A phenylalanine, flanked on its helix by aspartates and an isoleucine, marks this site on the target, a BPSL0761 family protein from Burkholderiaceae. A loop bearing two glutamates leads from there to a second helix. The binder is a nanobody.

Target: MMTIPTERTKAVLDTRDFLKILSNAEEVTIPGLVQSVATSLLRHYPLVVDLDISASVLPSIWASPLTLERDEKGVARALRATFRTSTDRK

Starting nanobody: QVQLQESGGGLVQAGGSLRLSCAASGSSLRGSLVGWYRQAPGKQRELVAVIFSDITYYADSVKGRFTISRDNAKNTVYLQMDSLRPEDTAVYYCNAIYPEDIARSYWGQGTQVTVSS

Backbone model:
Amino acid sequence: MMTIPTERTKAVLDTRDFLKILSNAEEVTIPGLVQSVATSLLRHYPLVVDLDISASVLPSIWASPLTLERDEKGVARALRATFRTSTDRK
Amino acid sequence: QVQLQESGGGLVQAGGSLRLSCAASGSSLRGSLVGWYRQAPGKQRELVAVIFSDITYYADSVKGRFTISRDNAKNTVYLQMDSLRPEDTAVYYCNAIYPEDIARSYWGQGTQVTVSS
């Protein structure tokens, strides 16, 4: 099911708040609780494609996720050379 | 300054129901992580249920029997306790943690729940 913009924004804001709570509160370290909340937050959290689209429109805010170091093992798709592009669709 | 006030505890027979309330003053519970904890005599305090945003979590021992909910208009979080058992006997506390209030969590005074067989 496609996430609508308000759901996506809410997921980002709630995730930020939860990370703040985890960083500041010692008594919230129950593994089951953390797993349950994390799973729920991921439901509407931005996808890689959402970030790629956002980067194409707002490059001063977002970098394309396809060029980030976390894709350093991107040898798998031969898209290694597409560092500059999600290979032109034409 | 946030103050939490629990209510709704009491004596009930096994199989019965109670609804606990945690009313906040001084700040909205919106955006906070609110948990219900309980402590039986001679036992460590344990988490019962949590609500954060529209997300809920339950300890295995109460799953399916207890329901946590929030009413933002009344600035109150509820714990509906159904199918109560003698082992649910404890003092129940609510706790609120705010993302913007570093190193502070807020606790209520506790409310006694006693389930007789």

Every structure and binding verdict here comes from computation, not experiment. Numbering is sequential along each chain, making that phenylalanine target F18. Residues not marked as the target's belong to the binder. Each mutant is compared with the parent sequence, the best design so far.

## Mutant 1

Q: CDR1's L33 rests on target F18 and I21, and CDR3's S105 hydrogen-bonds to target E27. What does L33G+S105E do?

A: Computed binding goes down sharply, and no reliable pose emerges. Glycine removes a hydrophobic side chain while glutamate may repel the acidic loop, so either could be responsible.

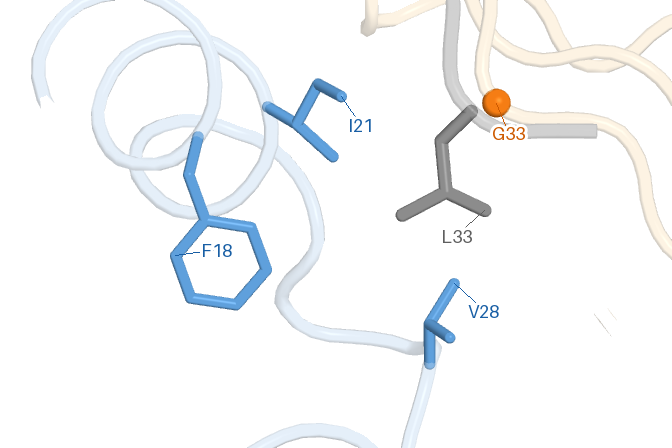
L33G beside target F18, I21 and V28, with the old side chain gray, the new orange and target residues blue. In every panel, a dashed line is a polar contact in that particular model; some don't hold up in repeat predictions, and the text doesn't count them.

## Mutant 2

Q: L33 touches target F18 and I21, while CDR3's E100 lies near the like-charged target D17. How does L33Y+E100D fare?

A: Computed binding is about unchanged, and the parent sequence stays. Y33 meets target V28 and L33 instead, D100 grazes target K20, and I102 leaves target N24. These changes may offset one another.

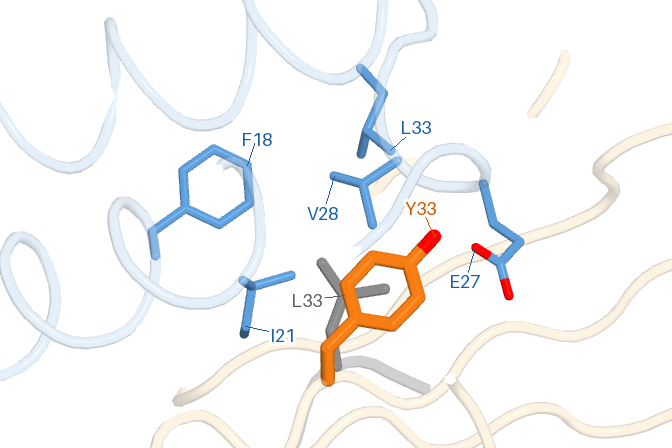
L33Y with target F18, I21, V28 and L33.

## Mutant 3

Q: In CDR2, F52 covers target D14, D17, F18 and I21, S53 hydrogen-bonds to target K10 and D14, and Y57 lies against target G32, L33 and S36. What follows from F52I+S53N+Y57V?

A: The predicted loss is large, with no dependable pose. Removing two aromatic rings plausibly costs packing on both helices, though no substitution is isolated.

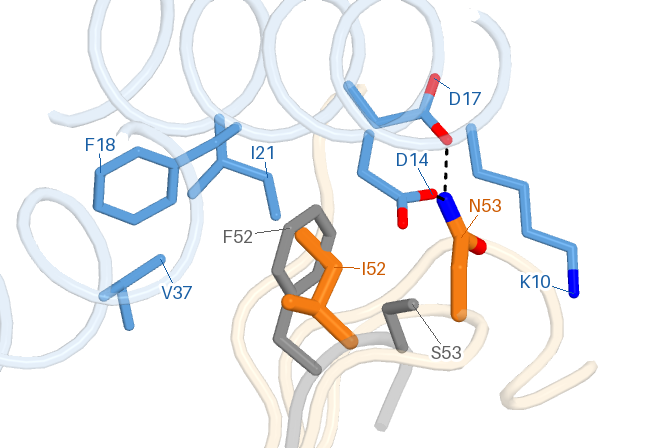
F52I+S53N with target K10, D14, D17, F18 and I21.

## Mutant 4

Q: S53 bonds to target K10 and D14, and CDR3's A103 skims target N24. What about S53H+A103E?

A: This mutant is expected to be a stronger binder and becomes the parent sequence. H53 hydrogen-bonds to target D14 and D17, resting against the former, and F52 gains target V37. E103 stays peripheral, so histidine bridging the carboxylates is the likelier, though unproven, explanation.

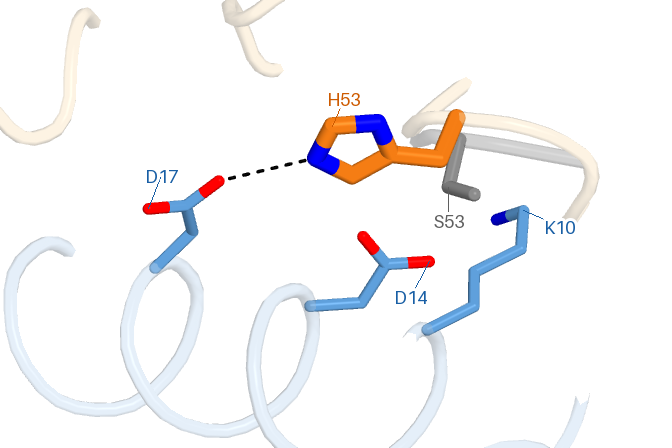
S53H with target K10, D14 and D17.

## Mutant 5

Q: CDR2's I55 contacts target V37, S40 and L41, and CDR3's I97 contacts target I21, A25 and E27. What does I55V+I97R bring?

A: It brings a large predicted loss. R97 forms a salt bridge and a backbone hydrogen bond with target E27, but Y37 loses its bond to that backbone. V55 gives up target L41, and binder L33 and L47 shed packing. Fitting arginine into this parent may disturb its neighbours.

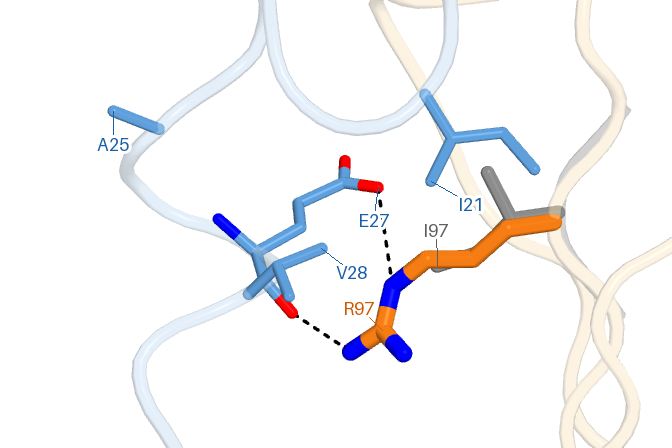
I97R with target I21, A25, E27 and V28.

## Mutant 6

Q: CDR1's G31 brushes target D17, and CDR3's P99 sits on target D17, K20 and I21. How does G31K+P99I compare?

A: Computed binding goes down. I99 keeps proline's partners, K31 makes little contact, and R104 gains a salt bridge to target E26. However, binder L33 loses target I21 and V28, and Y37 loses its hydrogen bond, suggesting a poorer overall fit.

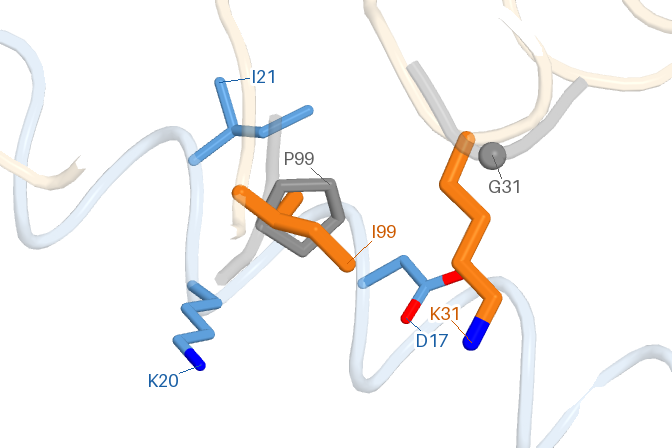
G31K+P99I with target D17, K20 and I21.

## Mutant 7

Q: CDR2's V50 touches only target L33. In CDR3, I97 meets target I21, A25 and E27, and I102 meets target K20 and N24. What does V50W+I97R+I102T do?

A: A predicted gain makes this the parent sequence. W50 spreads across target I30, G32, L33, S36 and V37 and hydrogen-bonds to target P31's backbone. R97 lies along target I21 and V28, engaging both the charge and backbone of target E26. T102's backbone bonds to target N24 and A25. Since I97R also appears in mutant 5, its value probably depends on its surroundings.

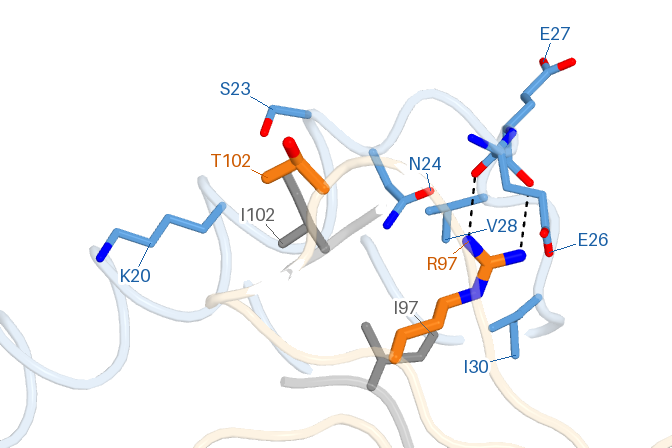
I97R+I102T with target K20, N24, E26, E27 and V28.

## Mutant 8

Q: Binder L33 now touches target I21 and L33, F52 covers target D17, F18, I21 and V37, and P99 meets target D17, K20 and I21. What happens with L33F+F52I+P99M?

A: A much weaker binder is expected, and it cannot be placed reliably. All three side chains border target I21, so reshaping them together may spoil a close fit.

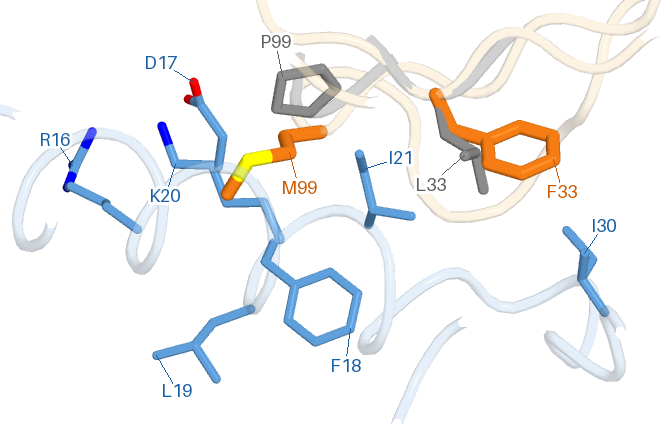
L33F+P99M laid onto the parent's pose, with target D17, F18, K20 and I21.

## Mutant 9

Q: W50 spans the region from target I30 to V37, and T102's backbone bonds to target N24 and A25. How does W50V+T102P fare?

A: The result is a predicted loss. V50 reaches only target L33, and P102 trades the hydrogen bonds for packing against target K20, I21 and N24. Valine's small size and proline's missing backbone NH could both matter.

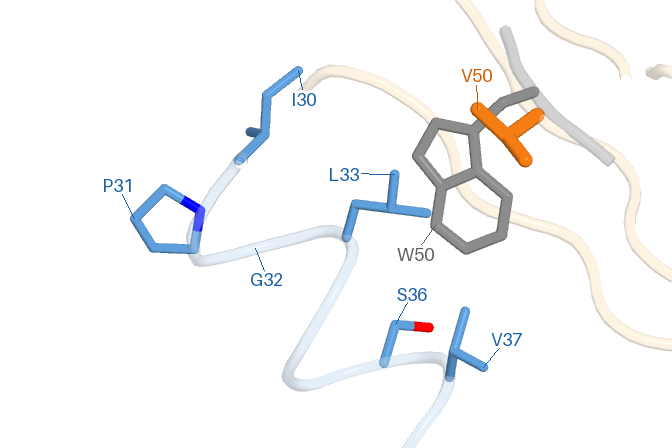
W50V with target I30, P31, G32, L33, S36 and V37.

## Mutant 10

Q: CDR2's D54 forms a salt bridge with target K10 near target D14, Y57 touches target P31 and G32, and P99 meets target D17, K20 and I21. What about D54I+Y57W+P99V?

A: Computed binding goes down steeply. I54 has no stable partner, W57 keeps only target P31, and V99 loses target I21. R97 and D101 also lose hydrogen bonds to the target loop. The cost may be shared between lost charge pairing and a looser CDR3.

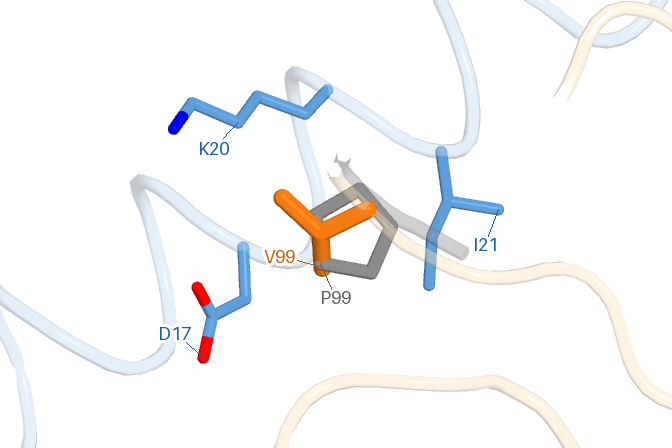
P99V with target D17, K20 and I21.

## Mutant 11

Q: H53 bonds to target D14 and D17, and I55 rests on target V37 and S40. What does H53D+I55V do?

A: The mutant is expected to be a far weaker binder, with no trustworthy pose. An aspartate facing two target aspartates probably causes repulsion, although the valine's share is not separated here.

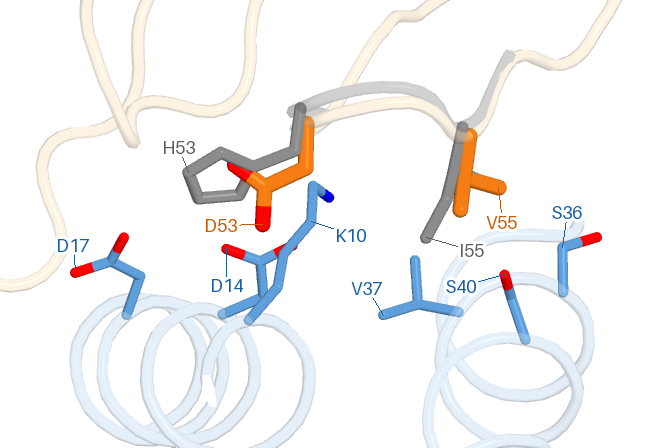
H53D+I55V laid onto the parent's pose, with target D14, D17, V37 and S40.

## Mutant 12

Q: F52 lies against target D17, F18, I21 and V37, while E103 only grazes target N24, A25 and E26. What follows from F52T+E103S?

A: A large predicted loss follows, leaving the pose unresolved. Given how little E103 touches, the likelier cause is that small, polar threonine cannot replace a ring spanning both helices.

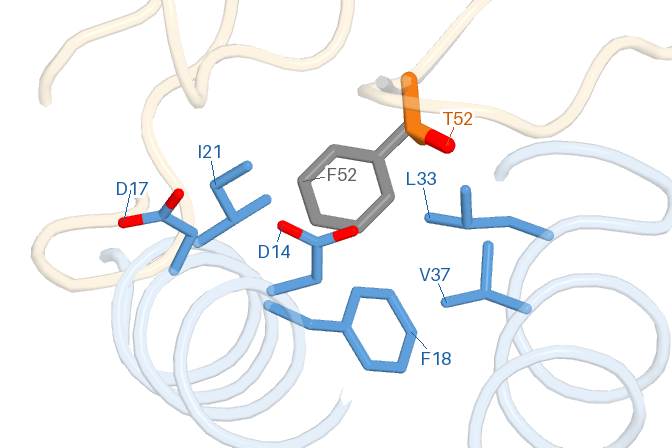
F52T laid onto the parent's pose, with target D17, F18, I21 and V37.

## Mutant 13

Q: H53 engages target D14 and D17, and I55 contacts target V37 and S40. How does H53Y+I55E compare?

A: Computed binding goes down heavily, and no convincing complex forms. Tyrosine may be too long for histidine's hydrogen bonds, while glutamate would put a charge against hydrophobic target V37.

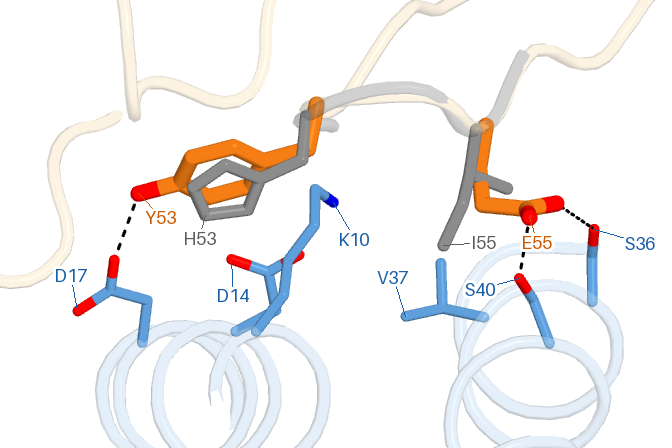
H53Y+I55E with target D14, D17, V37 and S40.

## Mutant 14

Q: W50 covers the start of the target's second helix and the preceding loop, while E103 skims target N24, A25 and E26. What does W50V+E103H bring?

A: This is expected to be a weaker binder. V50 again holds only target L33, and H103 makes no lasting contact. Mutant 9 shares both the reversion and the loss, suggesting that tryptophan's broad ring matters, though neither mutant changes it alone.

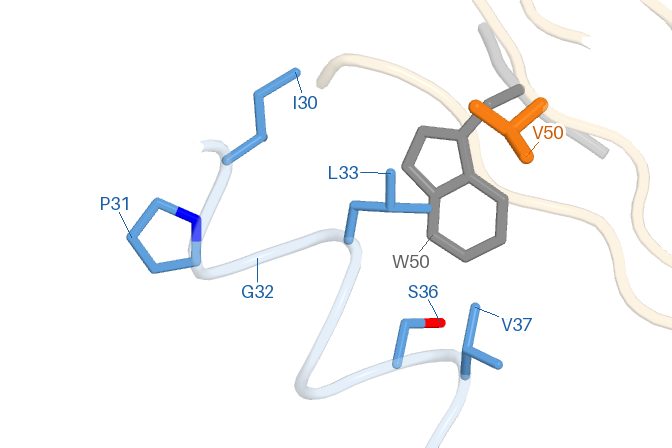
W50V beside target I30, P31, L33, S36 and V37.

## Mutant 15

Q: R97 lies on target I21 and V28 and pairs with target E26, which S105 also hydrogen-bonds. What happens with R97W+S105Y?

A: Computed binding goes down. W97 finds target I21, A25 and I30, but Y105 has no steady partner, and T102 loses its bond to target A25. Aromatic packing apparently fails to repay the lost polar contacts with target E26.

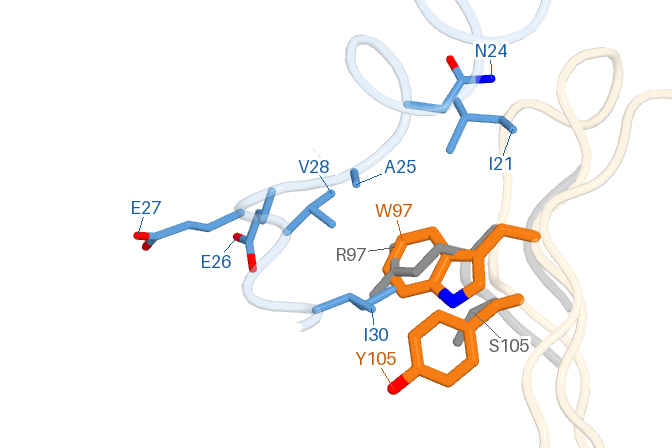
R97W+S105Y with target I21, A25, E26, V28 and I30.

## Mutant 16

Q: I55 touches target V37 and S40, and Y57 touches target P31 and G32. How does I55V+Y57N fare?

A: Computed binding goes up, and this becomes the parent sequence. V55 sits on target S36 and V37, N57 brushes target S36, and T102 gains target K20. Yet W50 and L47 lose contacts around target P31, so the contacts do not readily explain the gain. Valine's acceptance here suggests that its companion substitutions drive the losses in mutants 5 and 11.

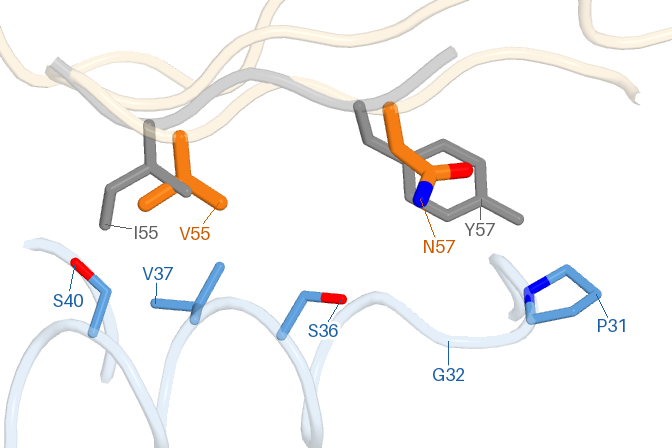
I55V+Y57N with target P31, G32, S36, V37 and S40.

## Mutant 17

Q: F52 covers target D17, F18, I21 and V37. In CDR3, T102 touches target K20 and bonds to target A25, and R104's backbone bonds to target N24. What does F52R+T102R+R104T do?

A: The predicted loss is large, without a reliable pose. R52 would bring charge into a hydrophobic patch, and R102 might repel target K20, but their effects cannot be separated.

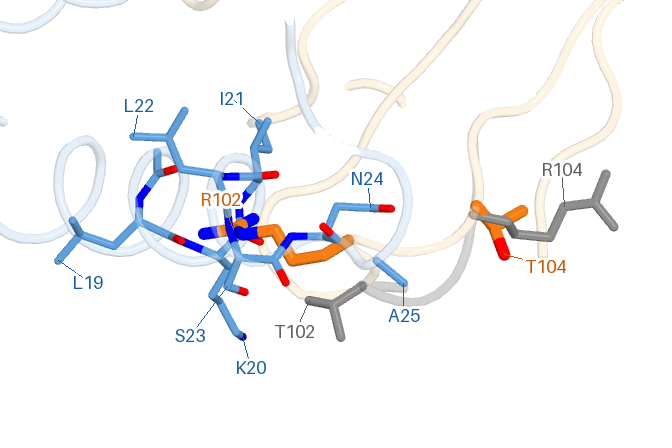
T102R+R104T laid onto the parent's pose, with target K20, I21, N24 and A25.

## What the target wants

The best design is mutant 16, carrying V50W+S53H+I55V+Y57N+I97R+I102T+A103E. It is expected to be a much stronger binder than the start.

Final nanobody: QVQLQESGGGLVQAGGSLRLSCAASGSSLRGSLVGWYRQAPGKQRELVAWIFHDVTNYADSVKGRFTISRDNAKNTVYLQMDSLRPEDTAVYYCNARYPEDTERSYWGQGTQVTVSS

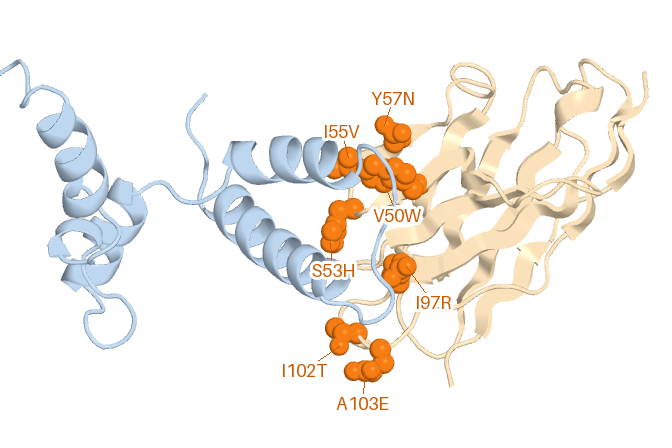
The final complex, target pale blue and binder pale orange, with side chains that differ from the start as orange spheres.

The predictions favor a hydrophobic centre: F52 on target F18 and I21, binder L33 and P99 around target I21, and a broad W50 against the second helix. At the acidic edges they favor hydrogen-bond donors, with H53 facing target D14 and D17, and R97 (in the company of W50 and T102) and S105 engaging target E26. The backbones of D101, T102 and R104 hold target N24 and A25. Position 55 suits a modest aliphatic side chain, and position 57 need not be aromatic.

The predictions disfavor replacing F52 or P99, shrinking W50, stripping position 33 to glycine, and placing acids at 53, 55 or 105. Each warning is inferred from mutants carrying several substitutions.